Engineer: The target is a HEPN domain-containing protein from Pyrobaculum.

Target sequence: MAYCGNALYELERARVSLRGRSPDDLLDAARRVLRAYYYLRGIDPGYALVSLAESALADERLSDLVKAVGLLSLARAYGARRSLVDSARKIVESRCMEVQREYEERCK

Starting nanobody, numbered sequentially along the chain: QVQLVESGGRLVQTGGSLRLSCAASGDITDNYTIGWFRQAPGKEREFVAAIWLRYGFTYYADSVAGRFTISRDNAKNTVALQMNSLKPEDTAIYYCAAFDVYSDDPSLVYWGQGTQVTVSS

Folding the sequences together gives this model.
């Protein structure tokens, strides 16, 4: 797999970003999880969240991550209650763990 | 440039229902969320519900989940908030807001003027 190193790097950076509490931290983590997902499929993705999110909707396992991106963007723009940000965090964390497991399967 | 006009706010009894509308015009793309926020006297403005136009994803505050439904009328550039099982704590000015999900500038939020909802016992 040509992009296994890139996928691991993005997953490691996503876990660092997940230690933060802000919508920006969580959006960065979500972007990096999406990038790792594409690297594991042999695709060198762009960095733009729009391109990553549009492509991810083809995979139903990522639809909640795309939905969480929308919530985090809204929270960043206006400020949402901590409980809404916390539920988006849980989704990003869960998808990060799933992509990490896929990395282990594909890249050993 | 985006303009938002709310309508439908009025006085209703506890347990009643009300439908608010937000008419959007201008340079709206489907990458926008259109949402509802509310502000009660002496309280901070709080998120109520939003819809991401492109994908139809909906978002709800915990306090309204199961009672309120946000929807888009594709025949009109209108977003509606159906409010059921209304409680006195739902009394507030309700504001429509629009934001481009992919914008790098989160300060670019457009707001309507607000519509008053009053729920009496």
């Amino acid at each position: 797999m040509a992009y296994c190193g890139n996928a691991l790097y993005e997953l490691e950076r996503a876990r660092v970003s997940l230690r933060g509490r802000s919508p920006d931290d969580l959006l960065d983590a979500a972007r990096r999880v999406l990038r790792a997902y594409y690297y594991l499929r042999g695709i060198d993705p762009g960095y733009a969240l729009v391109s990553l999110a549009e492509s991810a909707l083809a995979d139903e396992r990522l639809s909640d991550l795309v939905k969480a991106v929308g919530l985090l963007s809204l929270a960043r723009a206006y400020g949402a209650r901590r409980s809404l940000v916390d539920s988006a965090r849980k989704i990003v964390e869960s998808r990060c763990m799933e992509v990490q497991r896929e990395y282990e399967e594909r890249c050993k | 440039q985006v303009q938002l006009v709310e309508s439908g706010g009025r006085l209703v009894q506890t347990g009643g229902s009300l439908r608010l509308s937000c008419a959007a015009s201008g340079d709206i793309t489907d990458n926008y969320t259109i949402g509802w926020f509310r502000q009660a006297p002496g309280k901070e403005r709080e998120f109520v519900a939003a819809i991401w136009l492109r994908y139809g994803f909906t978002y709800y505050a915990d306090s309204v989940a199961g009672r309120f439904t946000i929807s888009r009328d594709n025949a009109k550039n209108t977003v509606a908030l159906q409010m059921n099982s209304l409680k006195p704590e739902d009394t507030a000015i309700y504001y429509c807001a629009a934001f481009d999900v992919y914008s790098d500038d989160p300060s670019l939020v457009y707001w309507g003027q607000g519509t008053q909802v009053t729920v009496s016992s």

Analyst: All structures and binding effects here are computed predictions, not experimental measurements.

Engineer: The starting nanobody is our reference. Its Tyr59 lies against target Lys67, Gly70 and Leu71 and hydrogen-bonds to the Lys67 backbone, while its Tyr102 touches target Val50. Which way does predicted affinity move with Y59I and Y102R?

Analyst: Sharply downward, with no reliable pose predicted. Losing aromatic packing at two sites is a plausible cause, but the mutations cannot be judged separately.

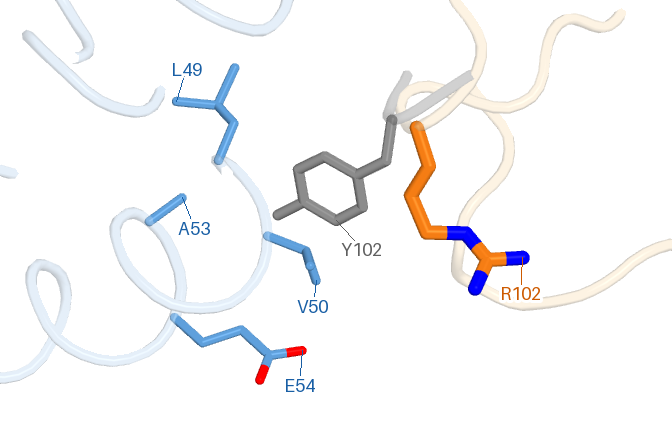
Y102R overlaid on the reference pose near target Leu49, Val50, Ala53 and Glu54, with the old side chain gray, the new one orange and target residues blue. Only one of the repeated predictions is pictured each time, with dashes for its possible hydrogen bonds; the text counts only contacts that most of the models share.

Engineer: Binder Ala50 grazes target Leu74, and binder Val101 meets target Ser73 through packing and a backbone hydrogen bond. Can you tell me whether A50L with V101T damages the interface?

Analyst: Yes, predicted binding suffers greatly, and the binder's placement becomes uncertain. Leucine may crowd a tight space, or threonine may be too polar for valine's spot.

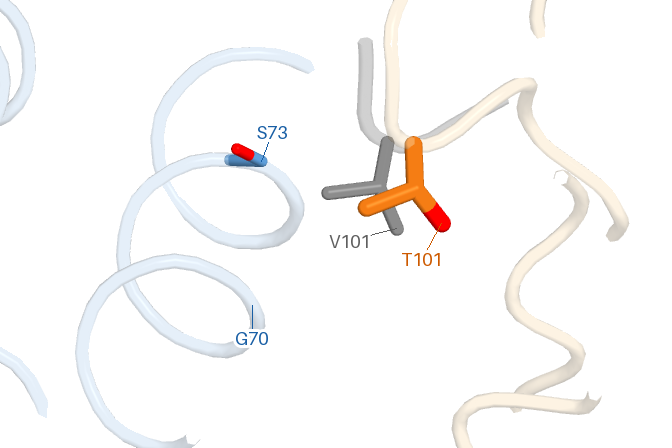
V101T overlaid on the reference pose, beside target Gly70 and Ser73.

Engineer: In CDR2, Phe57 rests on target Leu57, Val66 and Lys67, next to the patch under binder Tyr59. Do F57S and Y59V undermine what the reference does well?

Analyst: Yes, severely, according to the prediction, which yields no trustworthy complex. Two small side chains probably cannot cover the helix surface that the rings span.

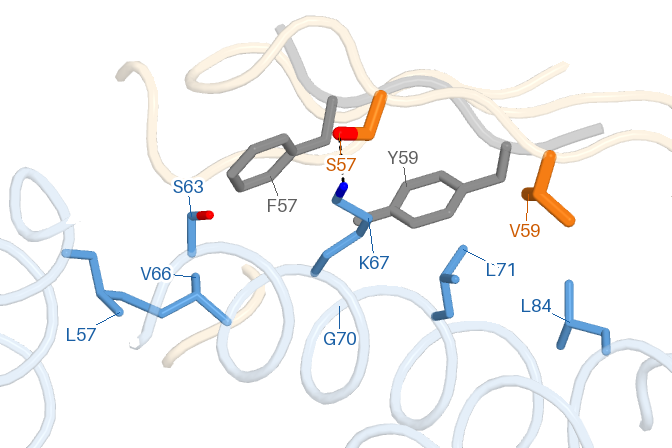
F57S and Y59V with target Leu57, Ser63, Val66, Lys67, Gly70 and Leu71.

Engineer: Thr29 in CDR1 has no lasting contact with the target. After T29N, how well does this design bind?

Analyst: About as well as before, by prediction. Asparagine also makes no steady contact, which likely explains the indifference. The reference keeps Thr29.

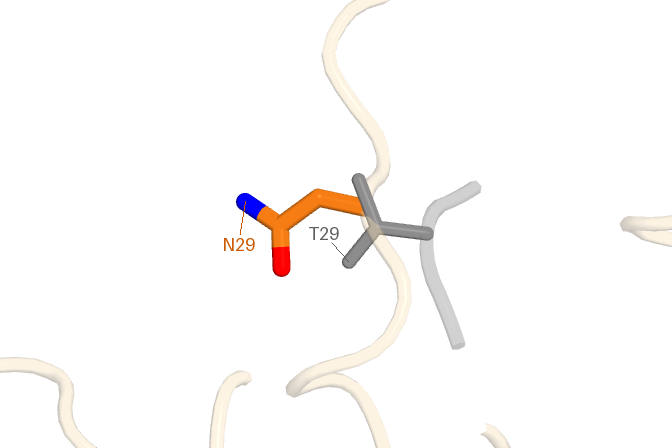
T29N, with no target residue close enough to draw.

Engineer: Ser103 in CDR3 forms a backbone hydrogen bond with target Arg76. How would you characterise the impact of S103F on the bound state?

Analyst: The modelled bound state is destabilised. The bond disappears and phenylalanine finds no steady partner, so its bulk may disturb the loop while offering nothing in return.

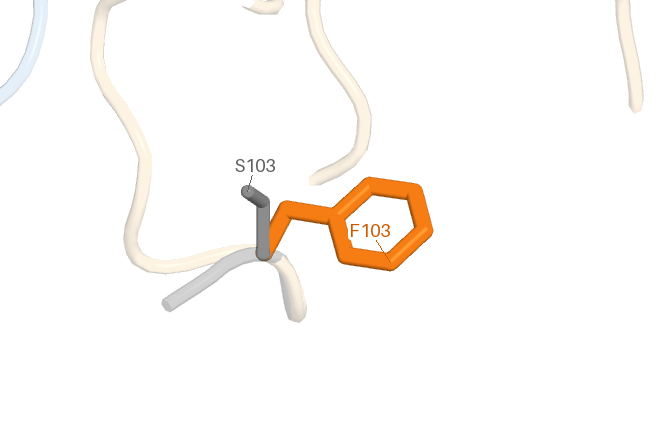
S103F, with no target residue within drawing range.

Engineer: Binder Arg54 forms a salt bridge with target Glu54. Binder Phe57 covers target Leu57, Val66 and Lys67, and binder Tyr102 meets target Val50. Where does affinity go with R54S, F57A and Y102F?

Analyst: Far downward in the prediction, leaving no dependable pose. Removing both a charge pair and a packing ring seems costlier than removing a hydroxyl, though this design cannot apportion the loss.

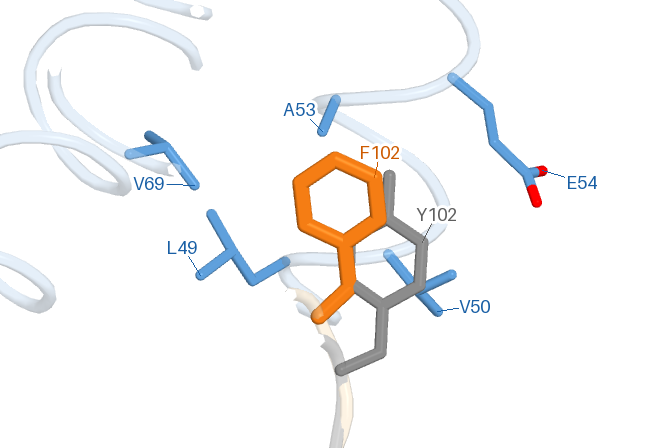
Y102F among target Leu49, Val50, Ala53, Glu54 and Val69.

Engineer: Would F57H alone, changing the binder ring that sits on target Leu57, Val66 and Lys67, damage the interface?

Analyst: Yes, binding is expected to suffer badly, and no convincing pose emerges. Histidine is aromatic but smaller and more polar than phenylalanine, which suggests this patch needs hydrophobic coverage.

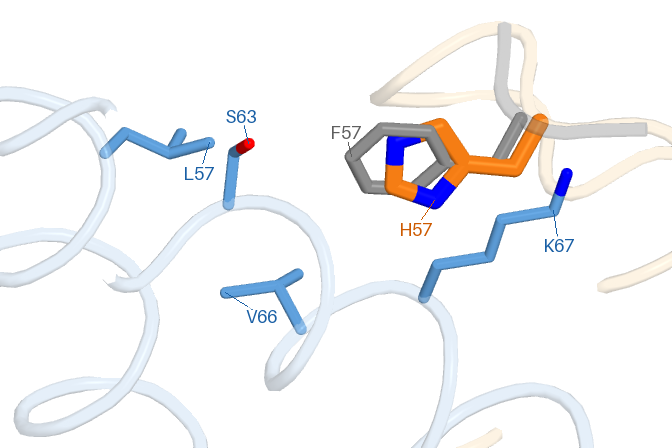
F57H beside target Leu57, Ser63, Val66 and Lys67.

Engineer: Tyr55 in CDR2 leans on target Leu57. Does Y55E undermine the reference's strengths?

Analyst: Yes, predicted binding weakens. Glu55 holds no steady contact and the pose shifts. Binder Tyr102 gains target Ala53 and Val69, but binder Phe57 leaves target Val66, binder Val101 stops packing against target Ser73, and binder Thr58 loses its backbone bond to target Lys67. Glutamate probably suits the leucine poorly and may be repelled by target Glu54.

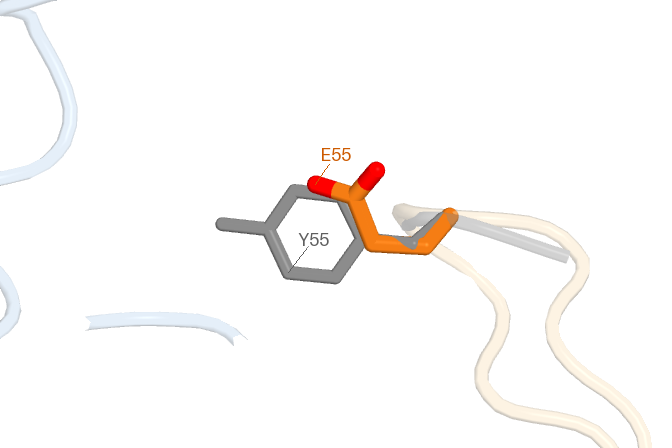
Y55E with the old binder overlaid on the new pose and no target residue near enough to draw.

Engineer: Binder Ala50 skims target Leu74, binder Arg54 pairs with target Glu54, and binder Tyr59 covers target Lys67, Gly70 and Leu71. After A50L, R54K and Y59V, how well does it bind?

Analyst: Much less well than before, the model predicts, and it cannot place the binder reliably. Lysine retains the charge, so suspicion falls on the other mutations, both seen in earlier poor designs but neither tested alone.

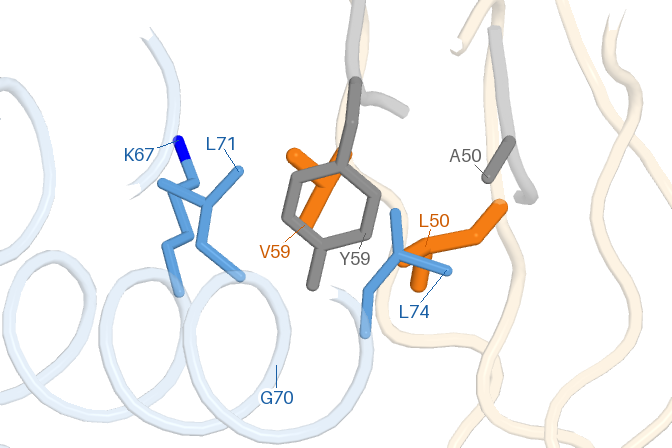
Y59V and A50L with target Lys67, Gly70, Leu71 and Leu74.

Engineer: Thr33 in CDR1 only brushes target Leu74. What does T33I do to the bound state?

Analyst: The computed bound state is stabilised, and this design becomes the reference. Ile33 settles against target Gly70, and binder Trp52 gains target Val69. Glycine leaves room on the helix surface that a larger nonpolar side chain plausibly fills. The gain comes despite lost backbone bonds from binder Val101 and Ser103 to target Ser73 and Arg76, respectively.

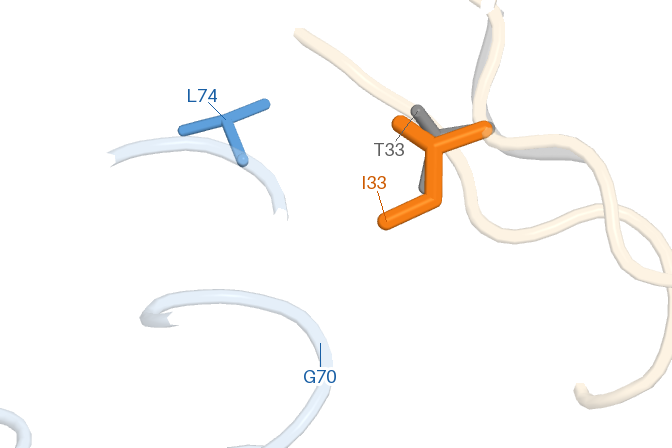
T33I beside target Gly70 and Leu74.

Engineer: Binder Tyr55 now touches target Glu54, Leu57 and Val66, while binder Phe57 still covers target Leu57, Val66 and Lys67. Which direction does affinity take with Y55V and F57M?

Analyst: Downward, in the model. Val55 keeps only target Leu57, and Met57 keeps target Val66 and Lys67. Binder Thr58 loses its backbone bond to that lysine, although binder Ala50 and Tyr59 gain target Leu74. The replacements are hydrophobic but probably cover this surface less fully than the pair of rings.

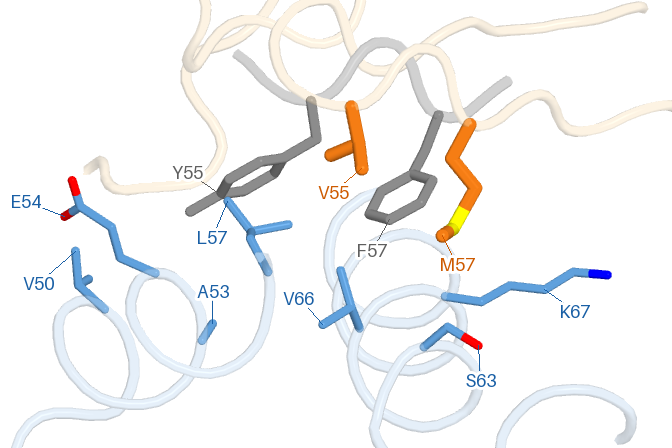
Y55V and F57M with target residues including Glu54, Leu57, Val66 and Lys67.

Engineer: Ser107 in CDR3 has no persistent target contact. Can you say whether S107G harms the interface?

Analyst: No, predicted binding holds. Glycine finds no partner either, suggesting this side chain contributes little. The mutation is not carried forward.

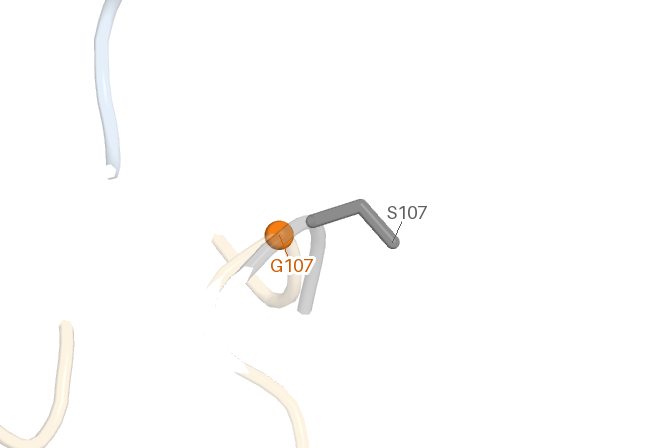
S107G, with no target residue close enough to show.

Engineer: Binder Trp52 lies across target Val66, Val69 and Gly70, adjoining binder Phe57 on target Leu57, Val66 and Lys67. Do W52N and F57Q undercut the reference?

Analyst: Yes, predicted binding falls steeply, with no credible pose. Polar amides are likely poor substitutes for rings on this hydrophobic patch. Since changing Phe57 alone can be very costly, Trp52's share is unclear.

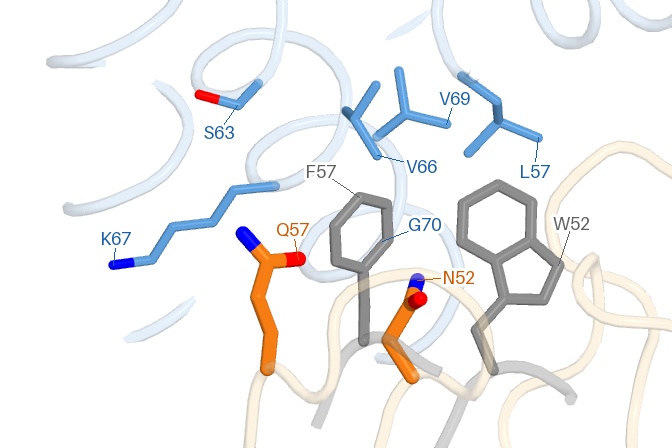
W52N and F57Q with target Leu57, Ser63, Val66, Lys67, Val69 and Gly70.

Engineer: Binder Tyr59 bonds to the target Lys67 backbone and covers target Gly70 and Leu71. In CDR3, Ala97 touches target Tyr78, and Val101 just reaches target Ser73 and Arg76. How well does the design bind after Y59W, A97F and V101T?

Analyst: Far less well, by prediction, and its position is unresolved. Either enlarged side chain could overfill its site, and threonine could contribute too.

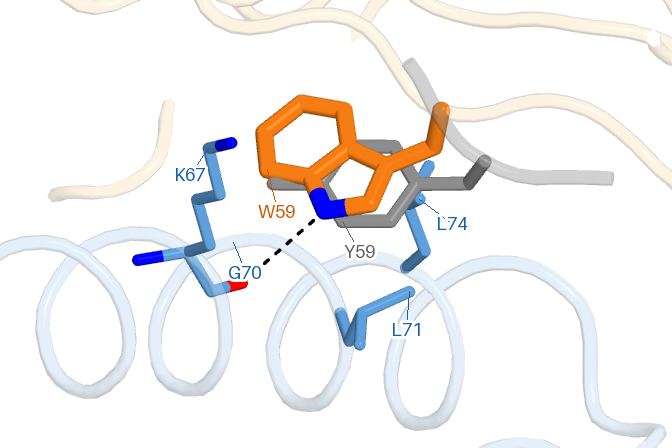
Y59W beside target Lys67, Gly70, Leu71 and Leu74.

Engineer: Within CDR3, Phe99 contacts target Ser73, Leu74, Ala77 and Tyr78. Binder Pro106 touches target Arg76, and binder Val109 meets target Ala77 and Tyr78. How would you describe the effect of F99H, P106I and V109P on the bound state?

Analyst: It is predicted to be stabilised, and all three join T33I in the reference. His99 keeps the ring's packing partners and adds hydrogen bonds to target Ser73, including its backbone, and Tyr78. Ile106 has no steady contact, Pro109 rests on target Tyr78, and binder Ile33, Ala50 and Tyr59 gain target Leu74. A ring that also satisfies nearby polar groups is an appealing explanation, but this design does not isolate it.

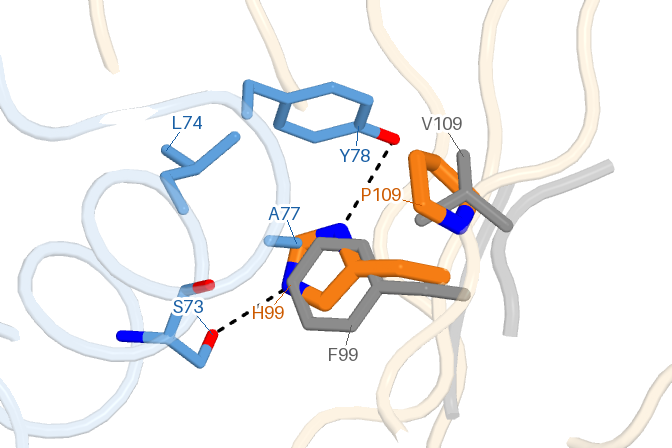
F99H and V109P with target Ser73, Leu74, Ala77 and Tyr78.

Engineer: Binder His99 has those bonds to target Ser73 and Tyr78, while binder Ser107 still lacks a steady partner. Which way does affinity move with H99F and S107N?

Analyst: Steeply downward, as computed. Phe99 contacts target Ser73, Leu74 and Ala77 without the hydrogen bonds. Binder Ala97 and Ala98 lose their hold on target Tyr78, and binder Ile33 leaves target Leu74. New packing of binder Tyr55 against target Ala53 and a salt bridge from binder Asp104 to target Arg31 do not compensate. Given the neutral S107G, losing histidine is the likelier cause.

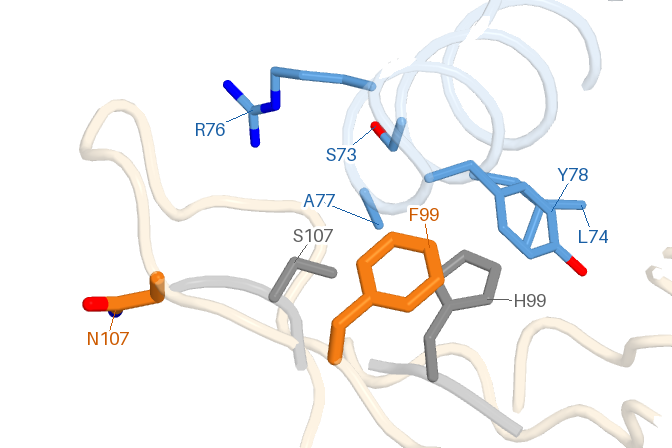
H99F and S107N with target Ser73, Leu74, Arg76, Ala77 and Tyr78.

Engineer: Binder Tyr59 now spans target Lys67, Gly70, Leu71 and Leu74, keeping its bond to the Lys67 backbone. Can you tell me whether Y59R damages the interface?

Analyst: Yes, modelled binding suffers heavily, and no pose can be trusted. Flexible arginine probably cannot reproduce the ring's fit and hydroxyl position, and it brings positive charge toward target Lys67.

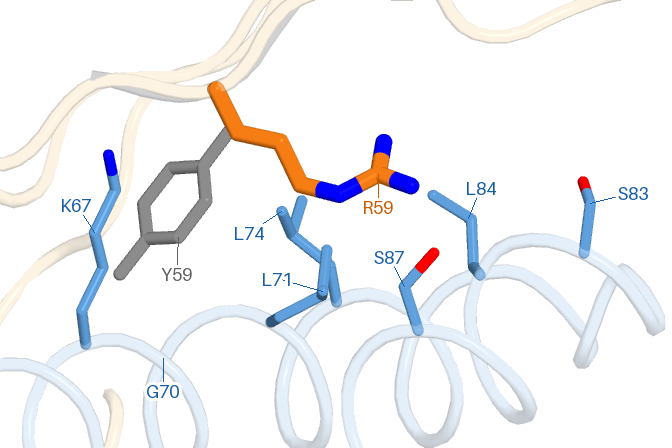
Y59R overlaid on the reference pose, with target residues including Lys67, Gly70, Leu71, Leu74 and Leu84.

Engineer: Asn31 in CDR1 lightly touches target Val50. Binder Tyr55 hydrogen-bonds to target Glu54 and lies against both it and target Leu57. Do N31D and Y55T undermine what the reference does well?

Analyst: No, they are predicted to build on it, and both are kept. Thr55 retains target Leu57, and binder Tyr102 gains target Ala53. Yet the hydrogen bond is gone, and Asp31 sits near the like-charged target Glu54, so the contacts do not readily explain the improvement.

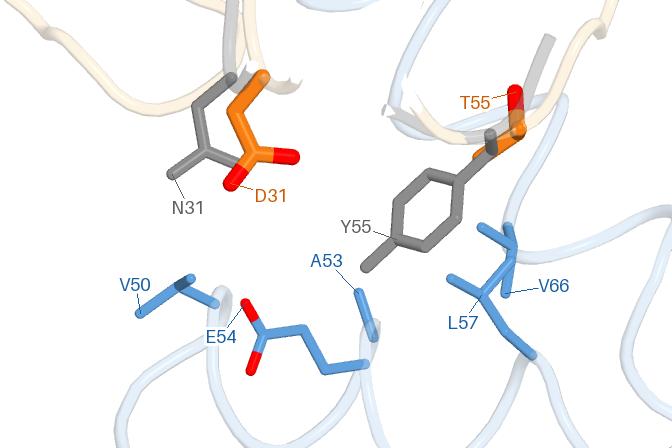
N31D and Y55T with target Val50, Ala53, Glu54, Leu57 and Val66.

Engineer: Which design is best overall?

Analyst: The one carrying N31D, T33I, Y55T, F99H, P106I and V109P. It is predicted to bind far better than the starting nanobody, with a confidently modelled interface.

Final sequence: QVQLVESGGRLVQTGGSLRLSCAASGDITDDYIIGWFRQAPGKEREFVAAIWLRTGFTYYADSVAGRFTISRDNAKNTVALQMNSLKPEDTAIYYCAAHDVYSDDISLPYWGQGTQVTVSS

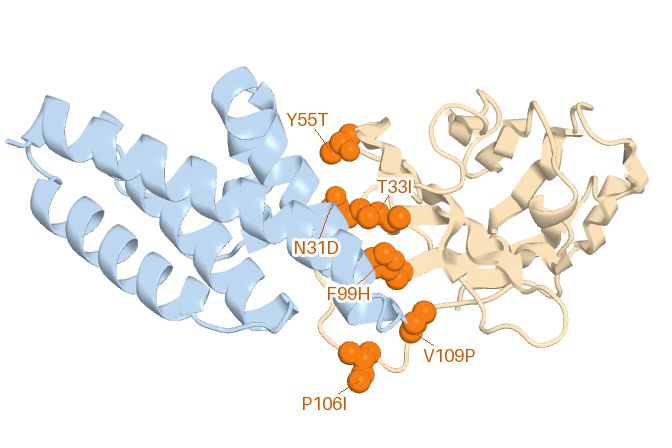
The whole final complex, with the target pale blue, the binder pale orange and side chains that differ from the start as orange spheres.

Engineer: What does this target want from a binder?

Analyst: The predictions favor hydrophobic coverage of the target helix from Val66 to Leu74, supplied by binder Ile33, Trp52, Phe57 and Tyr59, with small Ala50 alongside. Single mutations support Ile33, Phe57 and Tyr59 most directly. Near target Ser73 and Tyr78, they appear to favor a ring that also hydrogen-bonds, as binder His99 does. Binder Ala97, Pro109 and the framework rings Phe37 and Trp111 surround that tyrosine, while binder Tyr102 covers target Leu49, Val50 and Ala53.

Binder position 55 need not be aromatic, but the favored designs keep its contact with target Leu57. The predictions argue against glutamate there, phenylalanine at 103, smaller or more polar residues at 57, and replacing Tyr59. Extra bulk at binder positions 50 and 97 also looks best avoided, though that evidence comes only from combined mutations.